# An antibody Fv against a YdhG-like protein

The target was a YdhG-like domain-containing protein from Alphaproteobacteria.

Target sequence: MVQSKAADVDTFLADADPARRPWLEKLRQMVRTNLPGHVEGMQWGMPVYSVDGKAIIAFASQKQYVSIYLTGVTIPPQHEEAWSKLDHGKGCVRFRKAEKIEFDLLAAILRDGVKA

Starting Fv, numbered sequentially along each chain: VH: QVQLQQSDAELVKPGASVKISCKASGYTFTAFPMHWAKQKPEQGLEWIGYIDSEEDEIKYNEKFKGKATLTADKSSSTAYMQLNSLTSEDSAVYFCKRLFSNHWGQGTTLTVSS VL: DIQMTQSPASLSVSVGETVTITCRASENIGKSVAWYQQKQGKSPQLLVYAASNLADGVPSRFSGSGSGTQYSLKINSLQSEDFGSYYCQHTLYLELTFGGGTRLEIK

Predicted complex (target, then binder):
């Protein structure tokens, strides 16, 4: 797992690979807009978004892909078909090309799927 | 639900080895590093190391190199910690903890007694 | 490696008193600090995350503060259930480093 040395998300984005940075910035804004009550911070070498002390979503710029961890999210039934087409595990999804990140789908999943 | 179930307490003799298990459920085991920590009676928590099964990466606290060996079995979603050449200083409760989880395993008590 | 220096190591206090526990990080870790409470024989329980945010279900008499290298946990008007051990932890990197702990005992 690639770890950033940044102490805040602004620095994480400033240090990011220039080719990925615009998409990571868009990912940040998507999460912030769609996760009310969030606390944003650097944890474990990556941006992490928490509600009430529970990590809900995090993302990392790995060597070969962007990883998105959905640790506080249940995939809603109405999104399962689209989700199944992604390179995902239980609790994570990967995008080899950051421009291919499914922002609208992930936003909908956050709005509909955050665990109590 | 993420759950971490640790193996039962062990009573062992000095010089022996022990292997403590941590069985994970409720998530994709390889997607998240597993941490181990030690707590002696009336003492603080010490980080032992982590294993990242996806990247085949293991990192140890320098204090525990040679004492602890971390392994994992992906097919059973189980992390293991082997402790070698046991002495009374190894008597402690040992915890596993997954990255992103606020929950710890329940702890495994190890007693090394002659 | 980041070192976390926690003080005091122990306190003997009465119900109703106010307590402050401190941690110093050996380098700037921003707000990447968690505080845990641990009862004897139990696993640690999260109290505070990101330096100042209360975890779900934690009473408002607990508060966290700090940034950079200096952090505090404050407990106002102690209750009998608050006695136990407290730990700070940096959460910036995968290497988990804990403070030495503070044992809070009934006077």
């Amino acid at each position: 797992m690639v770890q950033s040395k940044a102490a805040d998300v602004d620095t994480f984005l400033a240090d990011a690979d220039p080719a990925r940075r615009p998409w990571l910035e868009k990912l940040r804004q998507m999460v912030r807009t769609n996760l009310p009550g969030h606390v944003e911070g650097m944890q474990w070498g990556m941006p992490v978004y928490s509600v009430d002390g529970k990590a809900i979503i995090a993302f990392a710029s790995q060597k070969q892909y962007v990883s998105i961890y959905l640790t506080g999210v249940t995939i809603p039934p109405q999104h399962e078909e689209a989700w199944s087409k992604l390179d995902h595990g239980k609790g994570c999804v990967r995008f080899r090309k950051a421009e291919k990140i499914e922002f609208d789908l992930l936003a909908a999943i956050l709005r509909d799927g955050v665990k109590a | 639900q993420v759950q971490l179930q640790q193996s039962d307490a062990e009573l062992v003799k000095p010089g022996a080895s022990v292997k403590i298990s941590c069985k994970a459920s409720g998530y994709t085991f390889t997607a998240f590093p597993m941490h181990w920590a030690k707590q002696k009676p009336e003492q603080g928590l010490e980080w032992i190391g982590y294993i990242d099964s996806e990247e085949d990466e293991i990192k140890y606290n320098e204090k525990f190199k040679g004492k602890a060996t971390l392994t994992a079995d992906k097919s059973s979603s189980t992390a293991y910690m082997q402790l070698n050449s046991l002495t009374s200083e190894d008597s402690a409760v040992y915890f596993c903890k997954r990255l992103f989880s606020n929950h710890w395993g329940q702890g495994t008590t190890l007693t090394v007694s002659s | 490696d980041i070192q976390m220096t926690q003080s005091p190591a122990s306190l003997s206090v009465s119900v109703g008193e106010t307590v402050t526990i401190t941690c110093r990080a050996s380098e700037n870790i921003g707000k990447s600090v968690a505080w845990y409470q641990q009862k004897q024989g139990k696993s640690p329980q999260l109290l505070v995350y990101a330096a100042s945010n209360l975890a779900d279900g934690v009473p408002s008499r607990f508060s966290g503060s700090g940034s950079g290298t200096q952090y505090s946990l404050k407990i106002n008007s102690l209750q009998s259930e608050d006695f136990g051990s407290y730990y700070c932890q940096h959460t910036l990197y995968l290497e988990l480093t804990f403070g030495g702990g503070t044992r809070l005992e009934i006077k």

All structures and outcomes here were computed by prediction, not measured in an assay.

## Light Glu30 and Glu32

Applied to the starting design, the first template, glutamates in place of light Gly30 and Ser32 were predicted to disfavor binding strongly. The glycine had grazed target Ala7, and the serine had hydrogen-bonded to the backbone of target Met42. The variant could not be placed reliably; perhaps long, charged side chains did not fit there.

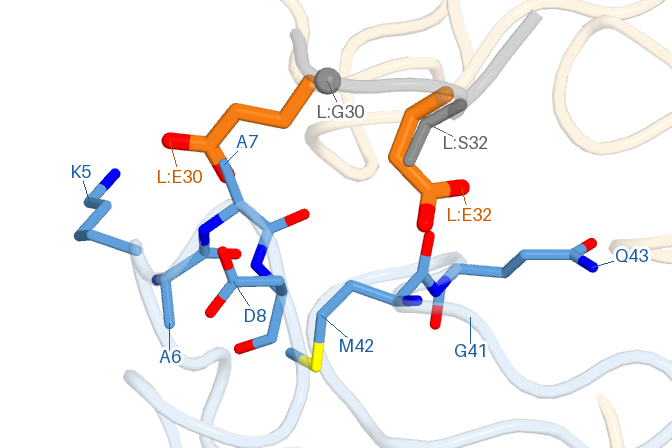
Light Glu30 and Glu32, overlaid on the earlier pose near target Ala7 and Met42, with old side chains gray, new ones orange and target residues blue. Throughout, dashed lines are the polar contacts of just the one model drawn; the discussion ignores those that don't recur across predictions.

## Light Ser95

Serine in place of light Glu95 appeared to impair predicted binding. The glutamate had only brushed target Gln3, and the variant's pose was uncertain, so the contacts offered no explanation.

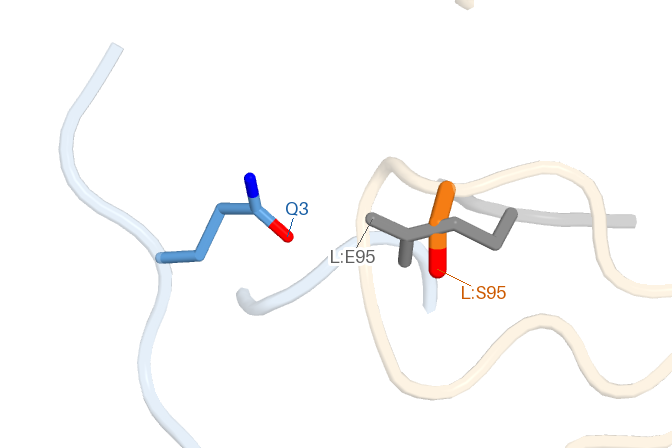
Serine in place of light Glu95, with target Gln3.

## Heavy Asp54, light Leu55 and Arg93

Aspartate in place of heavy Glu54, leucine in place of light Ala55 and arginine in place of light Tyr93 probably left the binder holding more tightly, as modelled. The contacts did not show why. The shorter acid lost a salt bridge to target Arg94 and a hydrogen bond to target Tyr65, the leucine merely skimmed target Gly53, and the arginine lay against target Lys5 as the tyrosine had. All three changes entered the template.

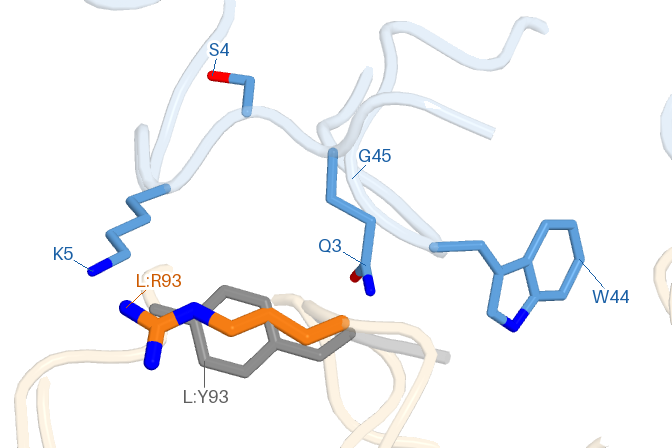
Arginine in place of light Tyr93, near target Gln3, Lys5 and Trp44.

## Heavy Asp26, light Arg56 and Phe95

Applied to the new template, aspartate in place of heavy Gly26, arginine in place of light Asp56 and phenylalanine in place of light Glu95 were neutral for predicted binding. The arginine turned a like-charge pairing with target Asp52 into a salt bridge. However, light position 95 lost a hydrogen bond to target Gln3, and heavy position 26 its faint touch on target Lys90. Gains and losses may have cancelled, and the template stayed.

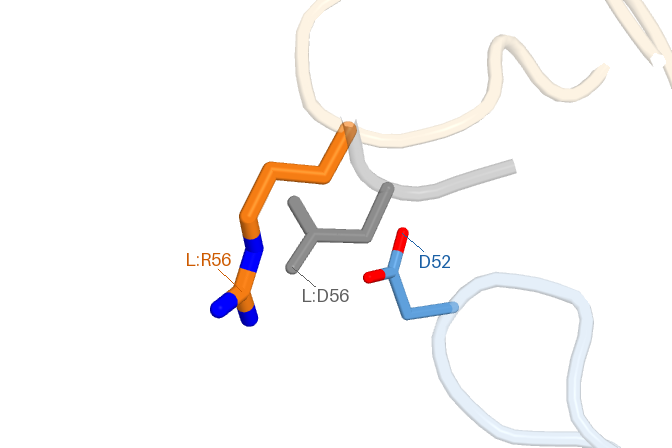
Arginine in place of light Asp56, with target Asp52.

## Light Trp96

Tryptophan in place of light Leu96 appeared to have no effect on predicted binding. The larger side chain packed against target Trp44, which the leucine had hardly reached. That residue was already engaged by both CDR3 loops, so further cover perhaps added little. The change was not kept.

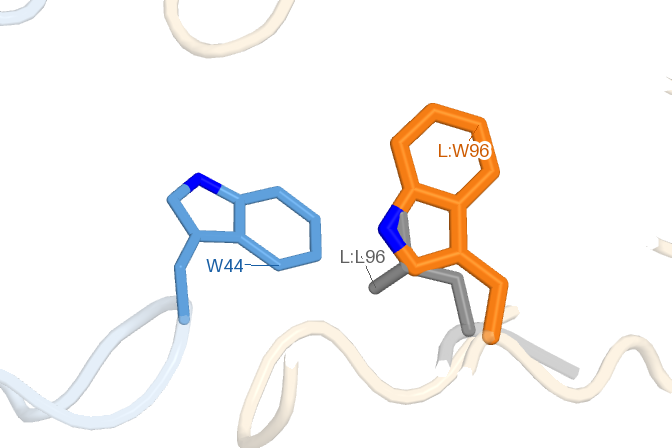
Tryptophan in place of light Leu96, with target Trp44.

## Heavy Leu28 and light Ala28

Leucine in place of heavy Thr28 and alanine in place of light Asn28 probably left the binder holding far less tightly, by prediction. The threonine had hydrogen-bonded to the backbone of target Lys90, whereas leucine, lacking a hydroxyl, only rested against that residue. Light position 28 grazed target Ala7 either way. The lost bond was a plausible cause, though neither change was tried alone.

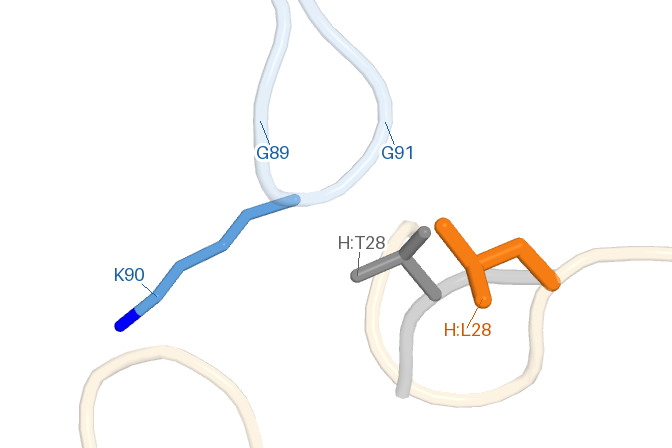
Leucine in place of heavy Thr28, near target Gly89, Lys90 and Gly91.

## Light Ala32 and Tyr93

Applied to the template, alanine in place of light Ser32 and tyrosine in place of light Arg93 disfavored computed binding. Alanine could not keep the serine's hydrogen bond to the backbone of target Met42, while the restored tyrosine met target Lys5 just as arginine had. The missing hydroxyl may have mattered, but so may the reversal.

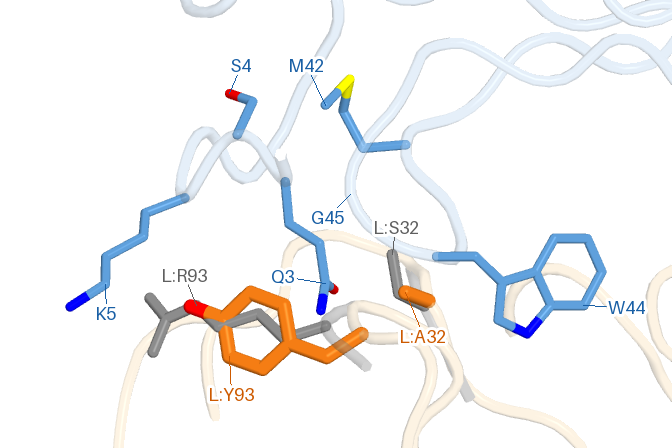
Light Ala32 and Tyr93, near target Lys5, Met42 and Trp44.

## Heavy Gln55 and Glu100, light Val55

Glutamine in place of heavy Glu55, glutamate in place of heavy Phe100 and valine in place of light Leu55 appeared to impair modelled binding. From CDR-H3, the phenylalanine had nestled among target Trp44, Met46, Ala58, Tyr69 and Thr71; the glutamate made only glancing contact with the target. The other two positions were marginal before and after. A charge facing this largely nonpolar patch was the likeliest cause.

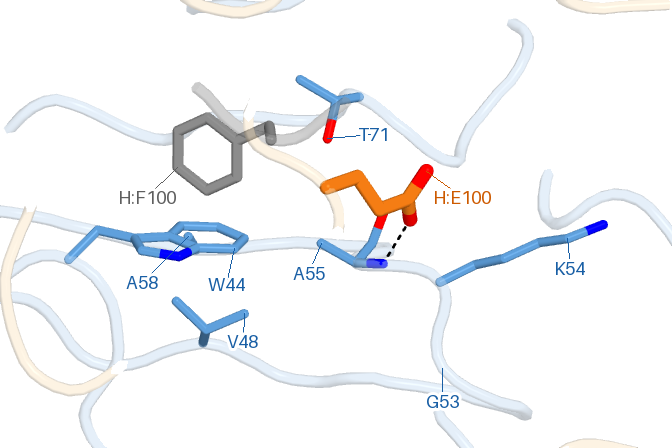
Glutamate in place of heavy Phe100, near target Trp44, Ala58 and Thr71.

## Heavy Ser26

Serine in place of heavy Gly26 probably tightened binding, according to the prediction. The glycine had brushed target Lys90, and the serine made no lasting contact. Elsewhere, heavy Phe32 gained packing against target Gly91, and heavy Glu57 a hydrogen bond to the backbone of target Met1. The benefit may have been indirect, since serine restricts a loop more than glycine does. It joined the template.

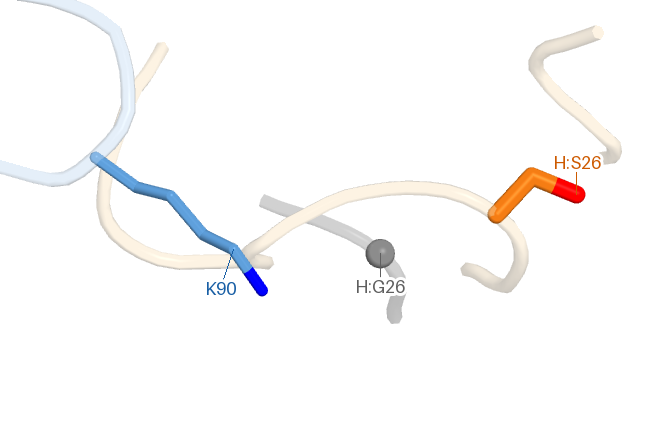
Serine in place of heavy Gly26, with target Lys90.

## Heavy Glu54 and Asp101

Applied to this template, glutamate in place of heavy Asp54 and aspartate in place of heavy Ser101 favored predicted binding. The aspartate at 54 had by now formed a salt bridge with target Arg94. The longer glutamate kept it, packed against target Gly89 and Lys90, and hydrogen-bonded to the lysine's backbone. Heavy Asp101 lay against target Lys54, where serine had made no stable contact, and neighboring Phe100 gained a backbone hydrogen bond with target Ala55. Although heavy Phe32 and Pro33 lost some packing, acids beside basic residues plausibly helped. Both changes were carried forward.

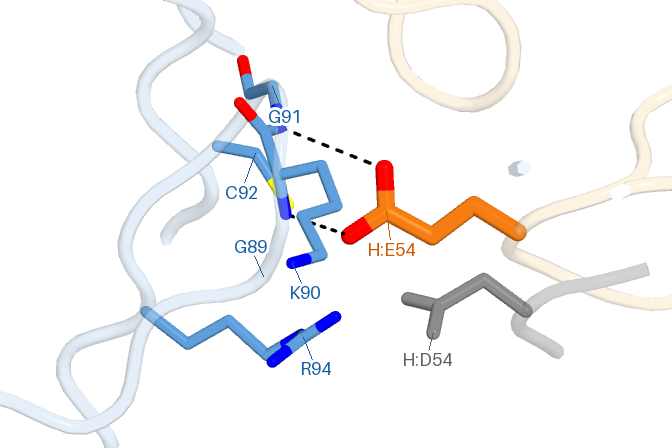
Glutamate in place of heavy Asp54, near target Gly89, Lys90 and Arg94.

## Heavy Glu101 and light Val30

Glutamate in place of heavy Asp101 and valine in place of light Gly30 appeared to impair predicted binding severely. Valine pressed against target Ala7, which glycine had only skimmed. The glutamate lost the contact with target Lys54, and heavy Glu54 lost its bond to the backbone of target Lys90. Either added bulk or the longer acid might have shifted the fit.

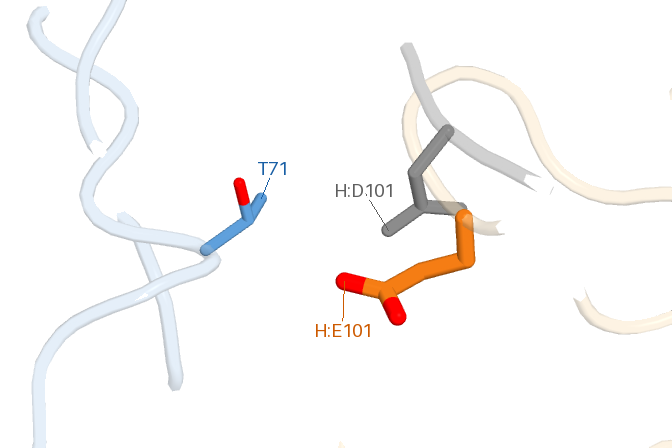
Glutamate in place of heavy Asp101, near target Thr71, with the old binder overlaid on the new pose.

## Light Ile95

Isoleucine in place of light Glu95 probably left modelled binding just as tight, and was not adopted. The slight touch on target Gln3 disappeared. The acid therefore seemed dispensable, which left serine's earlier result unexplained.

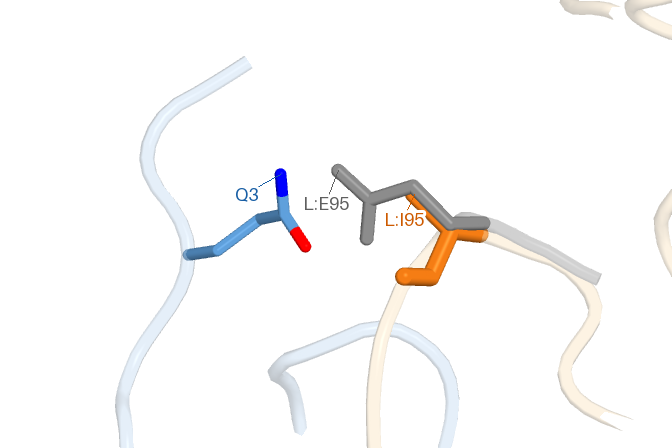
Isoleucine in place of light Glu95, with target Gln3.

## Heavy Tyr99, light Val91 and Met92

Applied to the template, tyrosine in place of heavy Leu99, valine in place of light Thr91 and methionine in place of light Leu92 strongly disfavored computed binding. Heavy position 99 still met target Trp44, and CDR-L3 kept its backbone hydrogen bonds to target Trp44 and Gly45. Valine added packing on target Gln43, but methionine lost that on target Met42, and heavy Glu54 lost its bond to target Lys90. These modest shifts did not fully explain so large a fall.

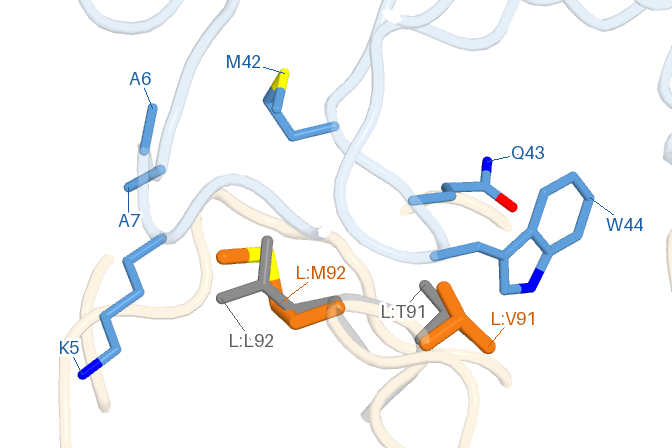
Light Val91 and Met92, near target Ala7, Met42, Gln43 and Trp44.

## Heavy Tyr32 and light His49

Tyrosine in place of heavy Phe32 and histidine in place of light Tyr49 appeared to leave predicted binding unchanged. The new hydroxyl allowed a hydrogen bond to the backbone of target Thr71. At light 49, a framework position, histidine preserved the packing on target Val39 and Gly53 and the bond to the glycine's backbone, but lost target Asp52. Neither change was retained.

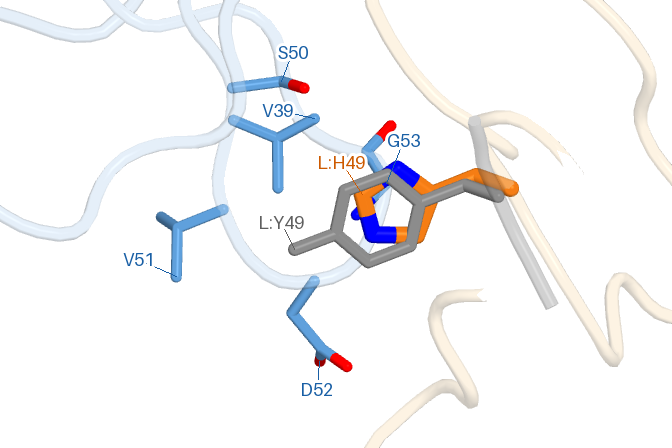
Histidine in place of light Tyr49, near target Val39, Asp52 and Gly53.

## Light Val29

Valine in place of light Ile29 probably left the binder holding just as tightly, as computed. Both barely reached target Ala7. Light Thr91 gained a hydrogen bond to target Gln43, while light Asn53 slipped off target Val39. The template stood.

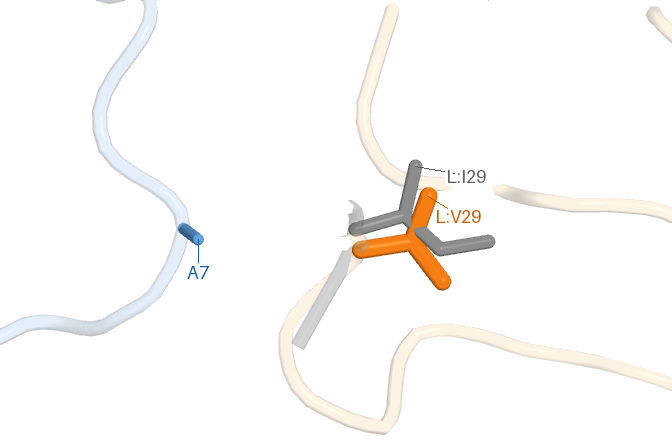
Valine in place of light Ile29, with target Ala7.

## Light Asn49

Applied to the template, asparagine in place of light Tyr49 disfavored predicted binding. It kept its hold on target Gly53 and added hydrogen bonds to target Gln43 and Ser50, but gave up target Val39 and Asp52. Since histidine had been tolerated, albeit with a second change, a ring against target Val39 seemed worth more than extra polar bonds.

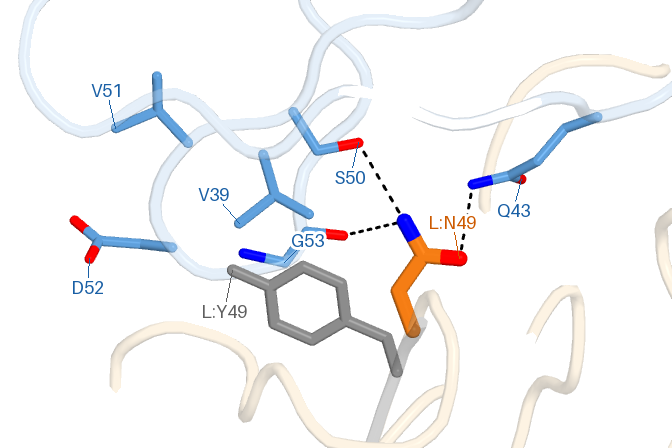
Asparagine in place of light Tyr49, near target Val39, Gln43, Ser50 and Gly53.

## Heavy Glu101, light Val49 and Ser91

Glutamate in place of heavy Asp101, valine in place of light Tyr49 and serine in place of light Thr91 appeared to impair modelled binding greatly. The glutamate traded target Lys54 for a hydrogen bond to the backbone of target Ala55. Of the tyrosine's contacts, valine kept only the packing on target Gly53, while serine preserved the backbone bond with target Trp44. The lost ring and the longer acid were both suspects.

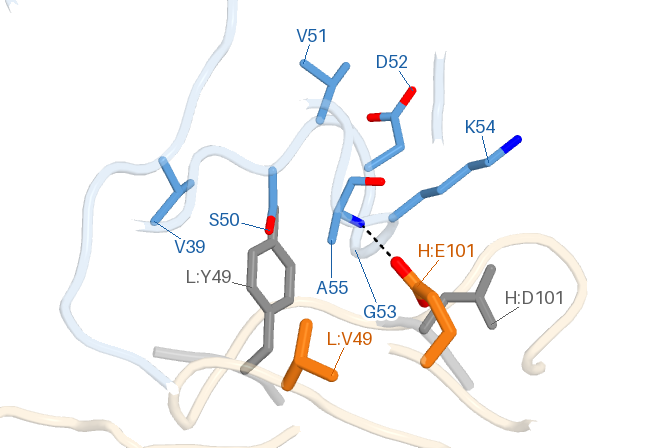
Light Val49 and heavy Glu101, near target Val39, Gly53, Lys54 and Ala55.

## Heavy Asp55 and light Pro94

Aspartate in place of heavy Glu55 and proline in place of light Leu94 probably loosened binding, as predicted. The shorter acid lost the salt bridge that glutamate had made with target Arg94. Proline, which has no backbone NH, lost the hydrogen bond to target Gln3, along with packing on target Met1. Either loss could have been responsible.

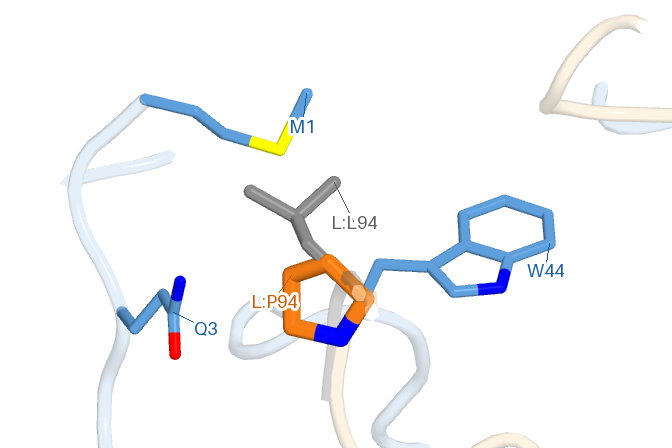
Proline in place of light Leu94, near target Met1, Gln3 and Trp44.

## The resulting design

The best design was the template carrying heavy Ser26 and Asp101 and light Leu55 and Arg93, with heavy position 54 back at glutamate. It was predicted to bind far better than the start, through a confidently modelled interface.

Its sequence: VH: QVQLQQSDAELVKPGASVKISCKASSYTFTAFPMHWAKQKPEQGLEWIGYIDSEEDEIKYNEKFKGKATLTADKSSSTAYMQLNSLTSEDSAVYFCKRLFDNHWGQGTTLTVSS VL: DIQMTQSPASLSVSVGETVTITCRASENIGKSVAWYQQKQGKSPQLLVYAASNLLDGVPSRFSGSGSGTQYSLKINSLQSEDFGSYYCQHTLRLELTFGGGTRLEIK

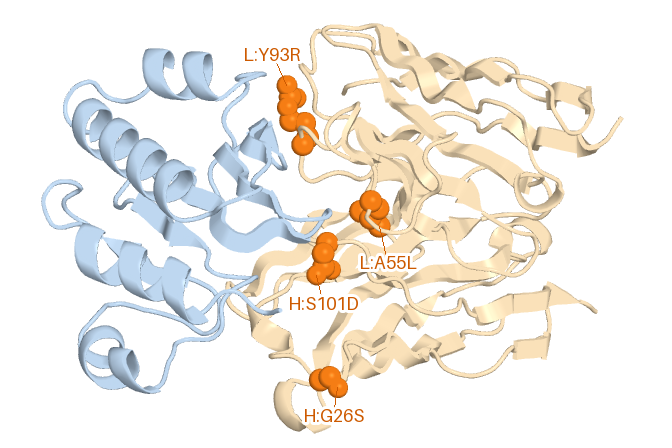
The whole final complex, with the target pale blue, the binder pale orange and side chains differing from the start as orange spheres.

## What the target wants from a binder

The predictions favored rings at two positions: phenylalanine at heavy 100, against target Trp44, Met46 and Tyr69, and tyrosine or perhaps histidine at light 49, over target Val39 and Gly53. They also favored acids of suitable length, with glutamates at heavy 54 and 55 reaching target Arg94 and aspartate at heavy 101 beside target Lys54.

The better designs kept light Thr91, Leu92 and Leu94, whose backbones bonded to target Trp44, Gly45 and Gln3. They also kept small hydroxyl side chains at heavy 28 and light 32, near target Lys90 and Met42. Serine at heavy 26 helped without a steady contact of its own.

Asparagine at light 49 and serine at light 95 were each disfavored alone. Charge at heavy 100, glutamate at heavy 101, bulk at light 30 and proline at light 94 also looked best avoided, though they were tried only alongside other changes. Added contacts did not by themselves ensure better predicted binding.